# Tuning a nanobody against a Knr4/Smi1-like protein

The target, a Knr4/Smi1-like domain-containing protein from Chromatium okenii: MGQRSFKVKASSFIQLQLSVNLPEDYKEFLDTTGYLCFDNISQEIYGYEQGFDIEKLPCVIAATKNNKEDYSLDPTEIVISHANYEDHIIILNTQTSYIFEISLDGYKKKLANSFSDWLSVMLARNEANN

The starting binder, a nanobody of 118 residues: QVQLVESGGGLVQAGGSLRLSCAASGSILSNYVMGWYRQAPGKERELVAAINRPGTITYYADSVKGRFTISRDNAKNTVYLQMNSLKPEDTAVYYCAAVGYSEAIAYWGQGTQVTVSS

Predicted complex (target, then binder):
Amino acid sequence: MGQRSFKVKASSFIQLQLSVNLPEDYKEFLDTTGYLCFDNISQEIYGYEQGFDIEKLPCVIAATKNNKEDYSLDPTEIVISHANYEDHIIILNTQTSYIFEISLDGYKKKLANSFSDWLSVMLARNEANN
Amino acid sequence: QVQLVESGGGLVQAGGSLRLSCAASGSILSNYVMGWYRQAPGKERELVAAINRPGTITYYADSVKGRFTISRDNAKNTVYLQMNSLKPEDTAVYYCAAVGYSEAIAYWGQGTQVTVSS
Repeated sequence: MGQRSFKVKASSFIQLQLSVNLPEDYKEFLDTTGYLCFDNISQEIYGYEQGFDIEKLPCVIAATKNNKEDYSLDPTEIVISHANYEDHIIILNTQTSYIFEISLDGYKKKLANSFSDWLSVMLARNEANN
Repeated sequence: QVQLVESGGGLVQAGGSLRLSCAASGSILSNYVMGWYRQAPGKERELVAAINRPGTITYYADSVKGRFTISRDNAKNTVYLQMNSLKPEDTAVYYCAAVGYSEAIAYWGQGTQVTVSS
């Protein structure tokens, strides 16, 4: 039995469900693109589109909720991708806008100062591999 | 059975204020993202404001930003909508709604009428 949807922008929905204030560039990504898959580097940027199962990848809600305990994520941190290397994941710190690669053993490396900067790198890498 | 009951509606002159309340029985509202919707005659039901589970993140429709404030008191199992600087365009039936762990509305209230006279 279908139910009427909440009917907000993707960015507002994610902020309400994850209790985070998102940086403006990631909001724009959610509201214009929603989700992105890079075929040439076999990688995804997690997000949200109408009809996503929020309990499963590639929904950013699922990615964040499923990894929160194991990676001891701060409440302001969200999971935006997998690094395609062992247990490494890519997080966005929603307070600072910084992008980090982290692992279960405590490895942590800053990848970018913002989602937009990180996305530009991913686009360039995808283009270079085709 | 979960029931949401709105109260606080009524007739008010333009520029006035009203405070709507939404109380629940049969469920704990702190488990839900809560929203206020409104429906004017002949119009589709539209989301006016929403608030996350702990009450720290809010959303407002552009038409009500700066005039309406959503809040919640999880200890009292109640959600509020403070409506200030009311305009005739705010005339509608106002509904509270509970959003579960999905986009679907889990529960609707029966609504309370707000009428703003010019």

The site spans three parts of the target. An N-terminal stretch carrying Arg4, Phe6 and Val8 meets the binder's framework, CDR2 and CDR3. A helix bearing Phe13, Leu16 and Gln17, with Ser19 just beyond it, faces all three CDRs. A loop containing Tyr48 and Ile54 lies against CDR3. Residues are numbered sequentially along each chain, without an antibody scheme.

Every structure and every effect on binding here is a computational prediction, and none has been measured.

## CDR2 and the helix face

In the starting design, binder Asn52 in CDR2 rests on target Leu16 and hydrogen-bonds to Ser19, while binder Ser102 in CDR3 grazes target Phe13 and Ile54. Is N52V/S102N affinity-enhancing, affinity-reducing or affinity-neutral?

It is predicted to be strongly affinity-reducing, and the start remains the running best. No reliable bound arrangement emerges. Valine's side chain cannot hydrogen-bond to target Ser19, which may matter, but either mutation could be responsible.

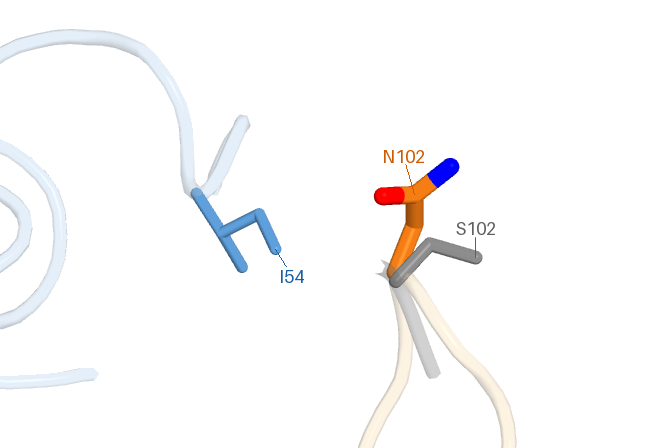
S102N is shown near target Ile54, with the old side chain in gray, the new one in orange and the target in blue. The close-ups each come from a single predicted structure, whose polar contacts are dashed; only those that persist from model to model count as bonds in the text.

Binder Tyr59, at the end of CDR2, lies against target Val8. If the binder carried Y59W, would its binding get stronger?

Yes, it is predicted to get stronger, and Y59W is carried forward. Trp59 keeps the contact with target Val8, and its larger ring may cover that hydrophobic side chain more fully. Elsewhere, binder Arg53 gains a hydrogen bond to the backbone of target Gln17, and binder Tyr101 leaves target Glu55, so some of the benefit could be indirect.

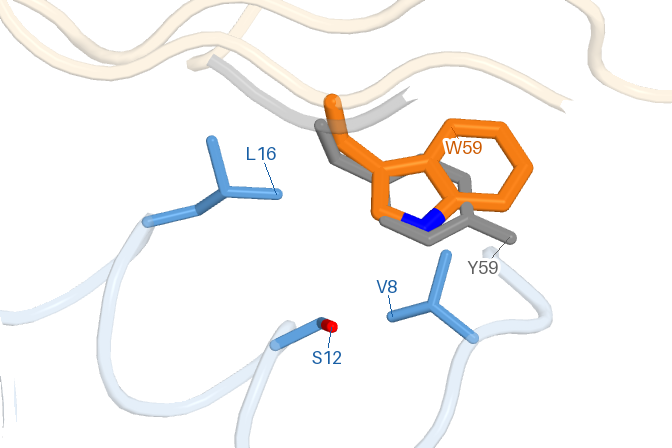
Y59W is shown with target Val8, Ser12 and Leu16.

## Along the target's N-terminal stretch

In the running best, binder Val33 in CDR1 nestles against target Phe6, Leu16 and Gln17. Binder Ile105 in CDR3 now only brushes target Arg4, Ser5 and Phe6. Is V33S/I105S likely to make the binder stickier?

No, it is predicted to be far less sticky, and the binder cannot be placed with confidence. Both mutations exchange a hydrophobic side chain for a small polar one. Val33 has more packing to lose, making it the likelier source of trouble, though this design does not separate the two.

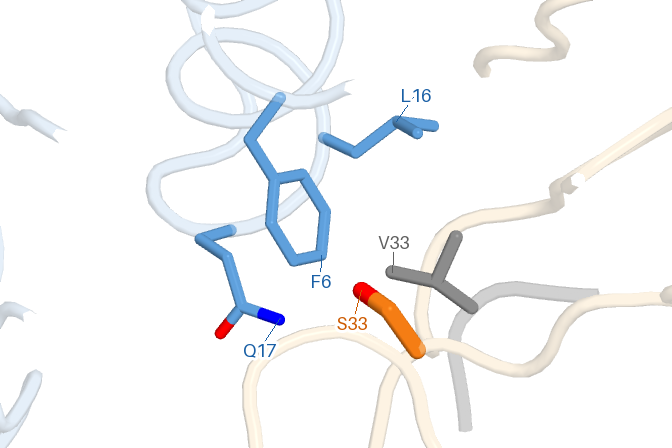
V33S is shown with target Phe6, Leu16 and Gln17.

Binder Ala104 in CDR3 makes glancing contact with target Arg4 and Ser5, as does its neighbour Ile105, which also skims target Phe6. How would you characterise the effect of A104Q/I105P on binding?

It is favourable: predicted binding improves, and both mutations join Y59W in the running best. Gln104 settles against target Ser5, while Pro105 stays in light contact with target Arg4 and Ser5. Binder Tyr101 gains packing with target Ile61, and binder Glu103 with target Gln50. Glutamine reaches further than alanine and proline restricts the backbone, so together they may seat CDR3 better. Neither can be credited alone.

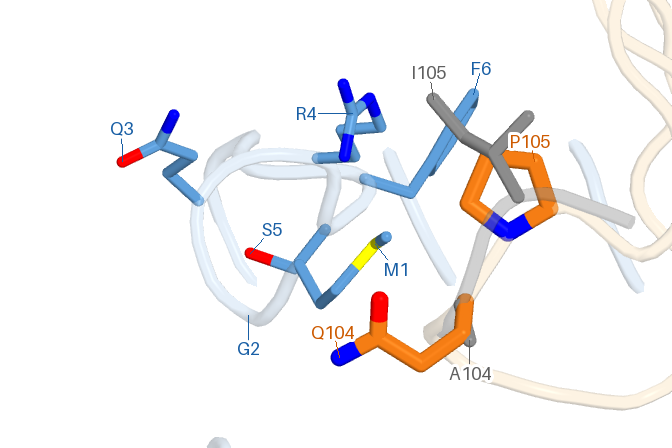
A104Q/I105P is shown beside the target stretch from Met1 to Phe6.

## The edges of the site and the Tyr48 loop

Binder Ile57 in CDR2 now lies against target Ser19 and Val20, and binder Tyr101 in CDR3 against target Ile61 and Lys65. Does I57F/Y101F leave binding unchanged?

No, predicted binding goes down sharply, and no trustworthy complex results. Phenylalanine may be too bulky at position 57, or the tyrosine hydroxyl may matter at 101, but there are no dependable contacts to decide between these readings.

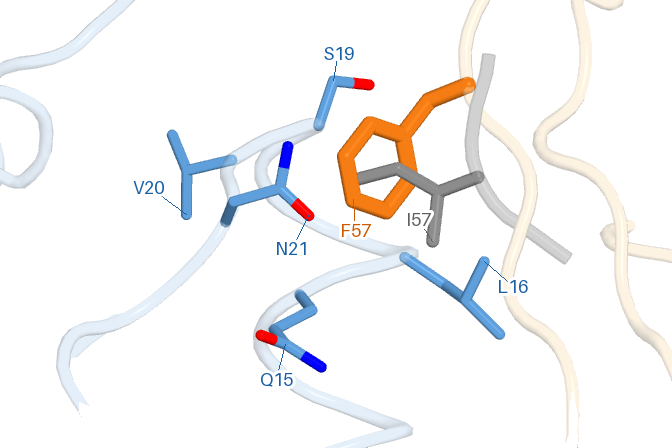
I57F is shown with target Gln15, Leu16, Ser19, Val20 and Asn21.

I57V/Y101L puts smaller aliphatic side chains at the same binder positions, one facing target Ser19 and Val20, the other target Ile61 and Lys65. Would you class it as enhancing affinity, reducing it or neutral?

It greatly reduces predicted affinity. Val57 meets target Gln15 and Ser19, and Leu101 moves to target Ile54. Binder Ala50 picks up target Leu16 and binder Trp59 target Ser12, but binder Val33 loses target Gln17, and binder Glu103 loses its hydrogen bond to the backbone of target Gly51. Binder Arg53 also comes close to target Lys65, another positive charge. The smaller side chains may let the binder slip into a poorer position.

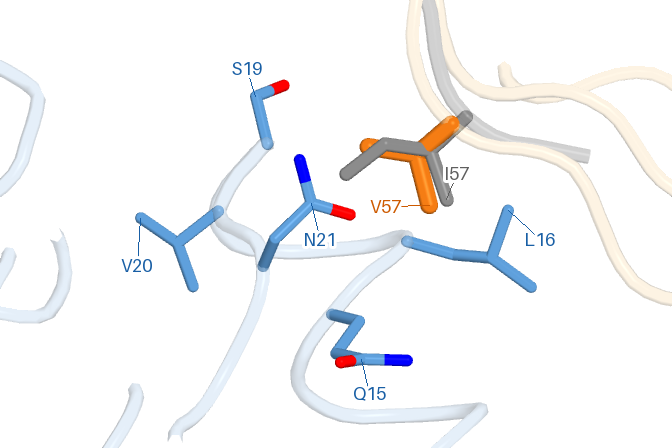
I57V is shown with target Gln15, Leu16, Ser19, Val20 and Asn21.

Binder Glu103 in CDR3 makes a main-chain hydrogen bond with target Phe6. It also hydrogen-bonds to target Tyr48 and the Gly51 backbone, and lies against Tyr48 and Gln50. Would the binder hold its target more strongly if it carried E103F?

No, binding is expected to weaken greatly instead. Phe103 contacts target Phe13 and Tyr48, but the hydrogen bonds are gone. As this mutation stands alone, it suggests that aromatic packing cannot replace the polar links that glutamate makes here.

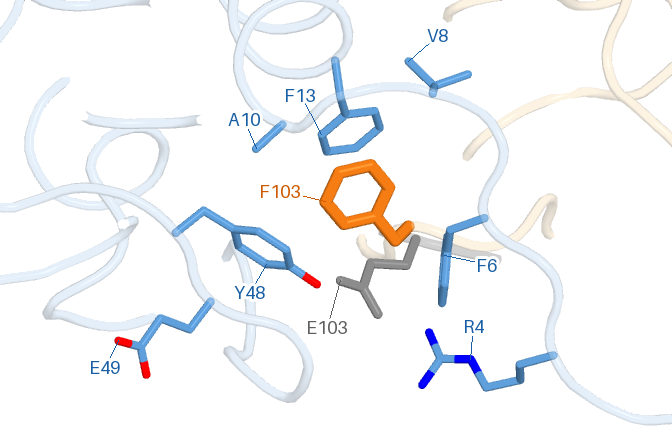
E103F is shown among target residues including Phe6, Phe13, Tyr48 and Glu49.

## Around target Phe6 and Leu16

V33P changes only the CDR1 valine that touches target Phe6, Leu16 and Gln17. Is it likely to make the binder stickier toward the target?

No, the binder is predicted to be much less sticky, with no well-defined docking. Proline is nonpolar, but it lacks a backbone NH and may distort the strand here. Together with the earlier serine design, this suggests a need for both hydrophobic packing and an undisturbed backbone.

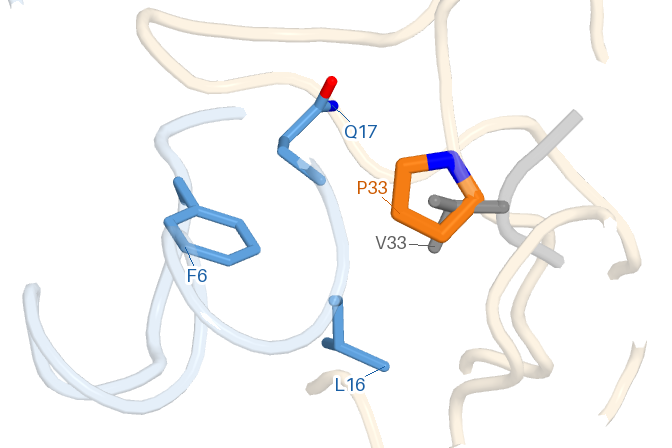
V33P is shown with target Phe6, Leu16 and Gln17.

Binder Ala50, at the base of CDR2, sits against target Phe6. How would you describe the effect of A50P on binding?

It is unfavourable: modelled binding suffers badly, and the binder's placement becomes uncertain. This position normally belongs to a beta strand, so proline probably disrupts the local hydrogen bonding and deforms the surface that receives target Phe6.

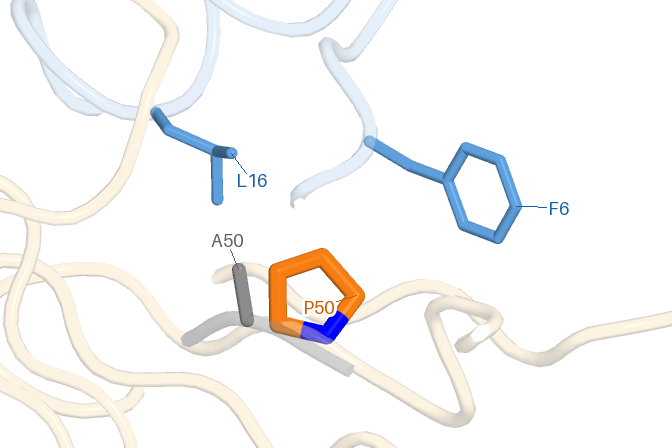
A50P is shown with target Phe6 and Leu16.

## Where CDR2 and CDR3 flank the helix

N52S/S102I shortens the binder asparagine that meets target Leu16 and hydrogen-bonds to Ser19. It also enlarges the binder serine that grazes target Phe13, Gln17 and Ile54. Does it leave binding unchanged?

No, computed binding falls steeply. Ser52 touches target Leu16 and Ser19 without the hydrogen bond, and Ile102 scarcely reaches target Ile54. Binder Ala50 shifts from target Phe6 to Leu16, binder Tyr101 loses target Ile61, and binder Glu103 loses its main-chain bond with target Phe6. Serine may be too short at 52, or isoleucine may displace CDR3.

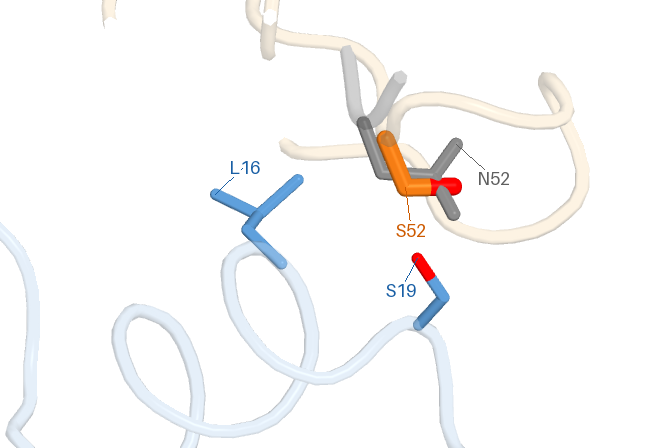
N52S is shown with target Leu16 and Ser19.

N52L/Y101D replaces that same asparagine beside target Leu16 and Ser19, along with the binder tyrosine resting on target Ile61 and Lys65. Is it affinity-enhancing, affinity-reducing or affinity-neutral?

The prediction is affinity-reducing, by a wide margin, with no credible bound structure. Aspartate might seem a natural partner for target Lys65, but it gives up the ring's reach and packing surface, while leucine gives up the hydrogen bond to target Ser19. Either loss could account for the result.

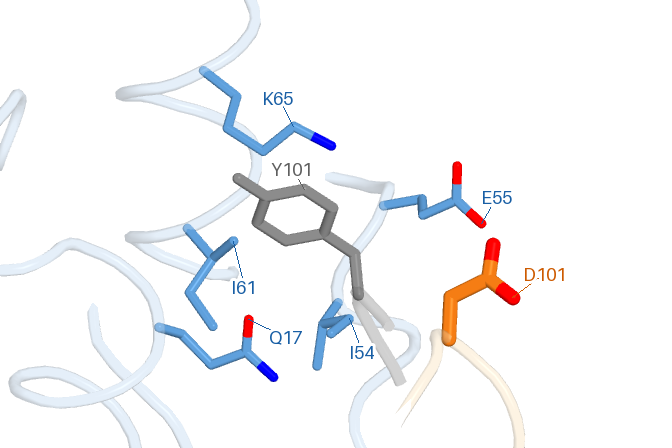
Y101D is laid onto the earlier design's pose, with target Gln17, Ile54, Glu55, Ile61 and Lys65.

Binder Ala50 touches target Phe6, and binder Arg53 in CDR2 hydrogen-bonds to both the backbone and the side chain of target Gln17. If the binder carried A50L/R53Y, would binding strengthen?

No, it is predicted to become far weaker. Leu50 meets target Leu16 in place of Phe6, and Tyr53 finds no lasting partner. Binder Val33 loses target Phe6, binder Glu103 trades its main-chain bond with that residue for packing, and binder Tyr101 moves from target Ile61 to Glu55. Leucine may crowd target Phe6 out of place, although the lost arginine bonds could matter as much.

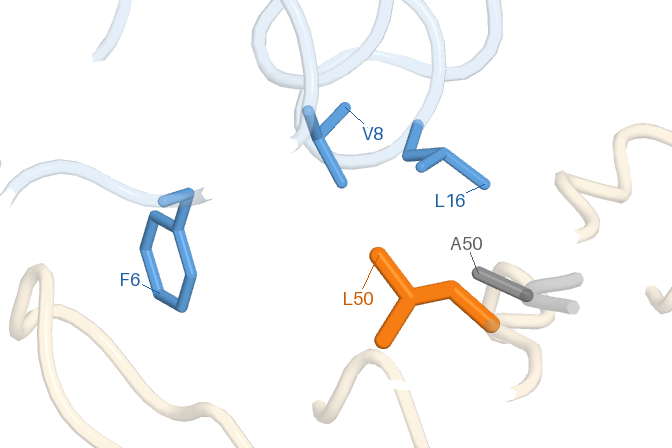
A50L is shown with target Phe6, Val8 and Leu16.

R53P alters only the binder arginine that hydrogen-bonds to target Gln17. Is a stickier binder likely?

No, a far less sticky one is predicted. Pro53 merely brushes target Leu16 and Ser19. Binder Val33, Ala50 and Val99 all lose target Phe6, with Ala50 turning to target Leu16. The missing hydrogen bonds, a reshaped CDR2 backbone or both appear to unsettle the hydrophobic centre of the interface.

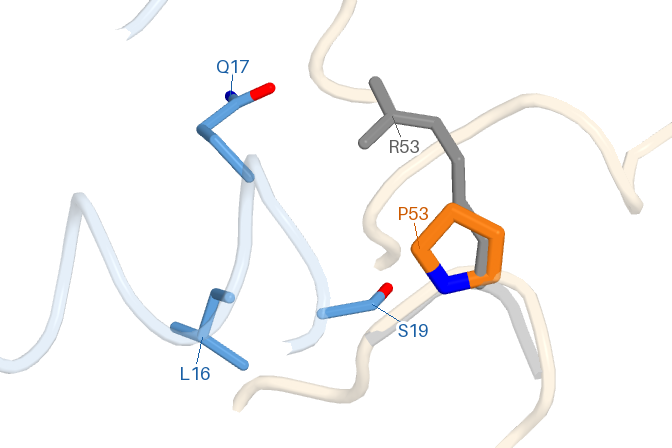
R53P is shown with target Leu16, Gln17 and Ser19.

Binder Ile51 in CDR2 hardly meets target Leu16, and binder Ser102 has only faint contact with target Phe13, Gln17 and Ile54. How would you characterise I51Y/S102D?

It is strongly unfavourable for predicted binding, and no convincing complex forms. Such light contacts do not explain so large a loss. Position 51 usually points into a nanobody's own core, where tyrosine may not fit, and position 102 may have little room for anything larger than serine.

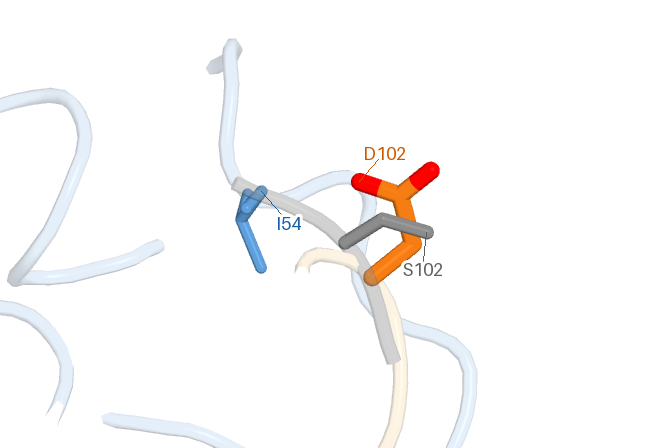
S102D is shown near target Ile54.

A50L/E103H changes the binder alanine against target Phe6 and the binder glutamate that links target Phe6, Tyr48, Gln50 and Gly51. Does it leave binding as it is?

No, predicted binding drops a long way, and the binding geometry is unresolved. Leucine may again crowd target Phe6, and histidine probably cannot reproduce glutamate's hydrogen bonds. Both readings agree with the earlier designs at these positions.

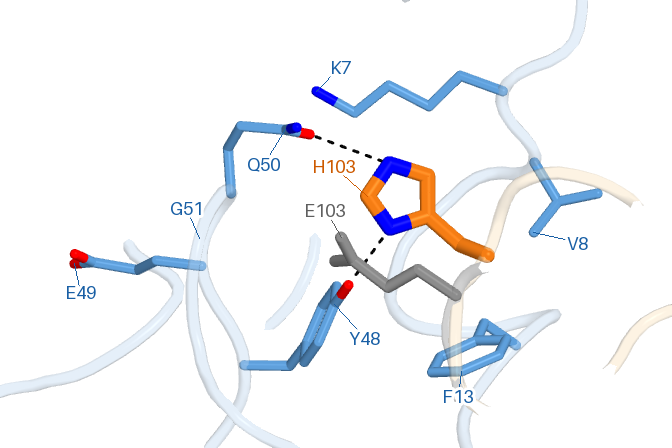
E103H is shown among target residues including Phe13, Tyr48, Gln50 and Gly51.

## The interface as a whole

The best design carries Y59W/A104Q/I105P. It is predicted to bind far better than the start, and its interface is modelled with confidence.

Its sequence: QVQLVESGGGLVQAGGSLRLSCAASGSILSNYVMGWYRQAPGKERELVAAINRPGTITWYADSVKGRFTISRDNAKNTVYLQMNSLKPEDTAVYYCAAVGYSEQPAYWGQGTQVTVSS

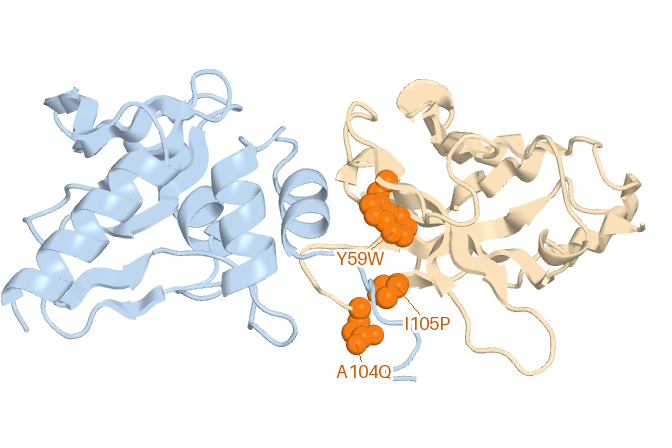
The final complex is shown with the target in pale blue, the binder in pale orange and the Y59W/A104Q/I105P side chains as orange spheres.

The predictions favour a snug hydrophobic seat for target Phe6, built from binder Val33, Leu47, Ala50 and Val99, with position 50 kept small. Around it they favour hydrogen-bonding side chains: binder Asn52 for target Ser19, binder Arg53 for target Gln17, and binder Glu103 for the target's Tyr48 loop. Single mutations support the importance of positions 33, 50, 53 and 103, whereas the case for keeping binder Ile51, Asn52, Ile57, Tyr101 and Ser102 rests on paired mutations.

The predicted gains come from the rim, along the target's N-terminal stretch: tryptophan at binder position 59 against target Val8, and glutamine with proline at 104 and 105 beside target Ser5. The predictions argue against proline at binder positions 33, 50 and 53, against extra bulk beside target Phe6, and against exchanging the hydrogen-bonding side chains for hydrophobic ones.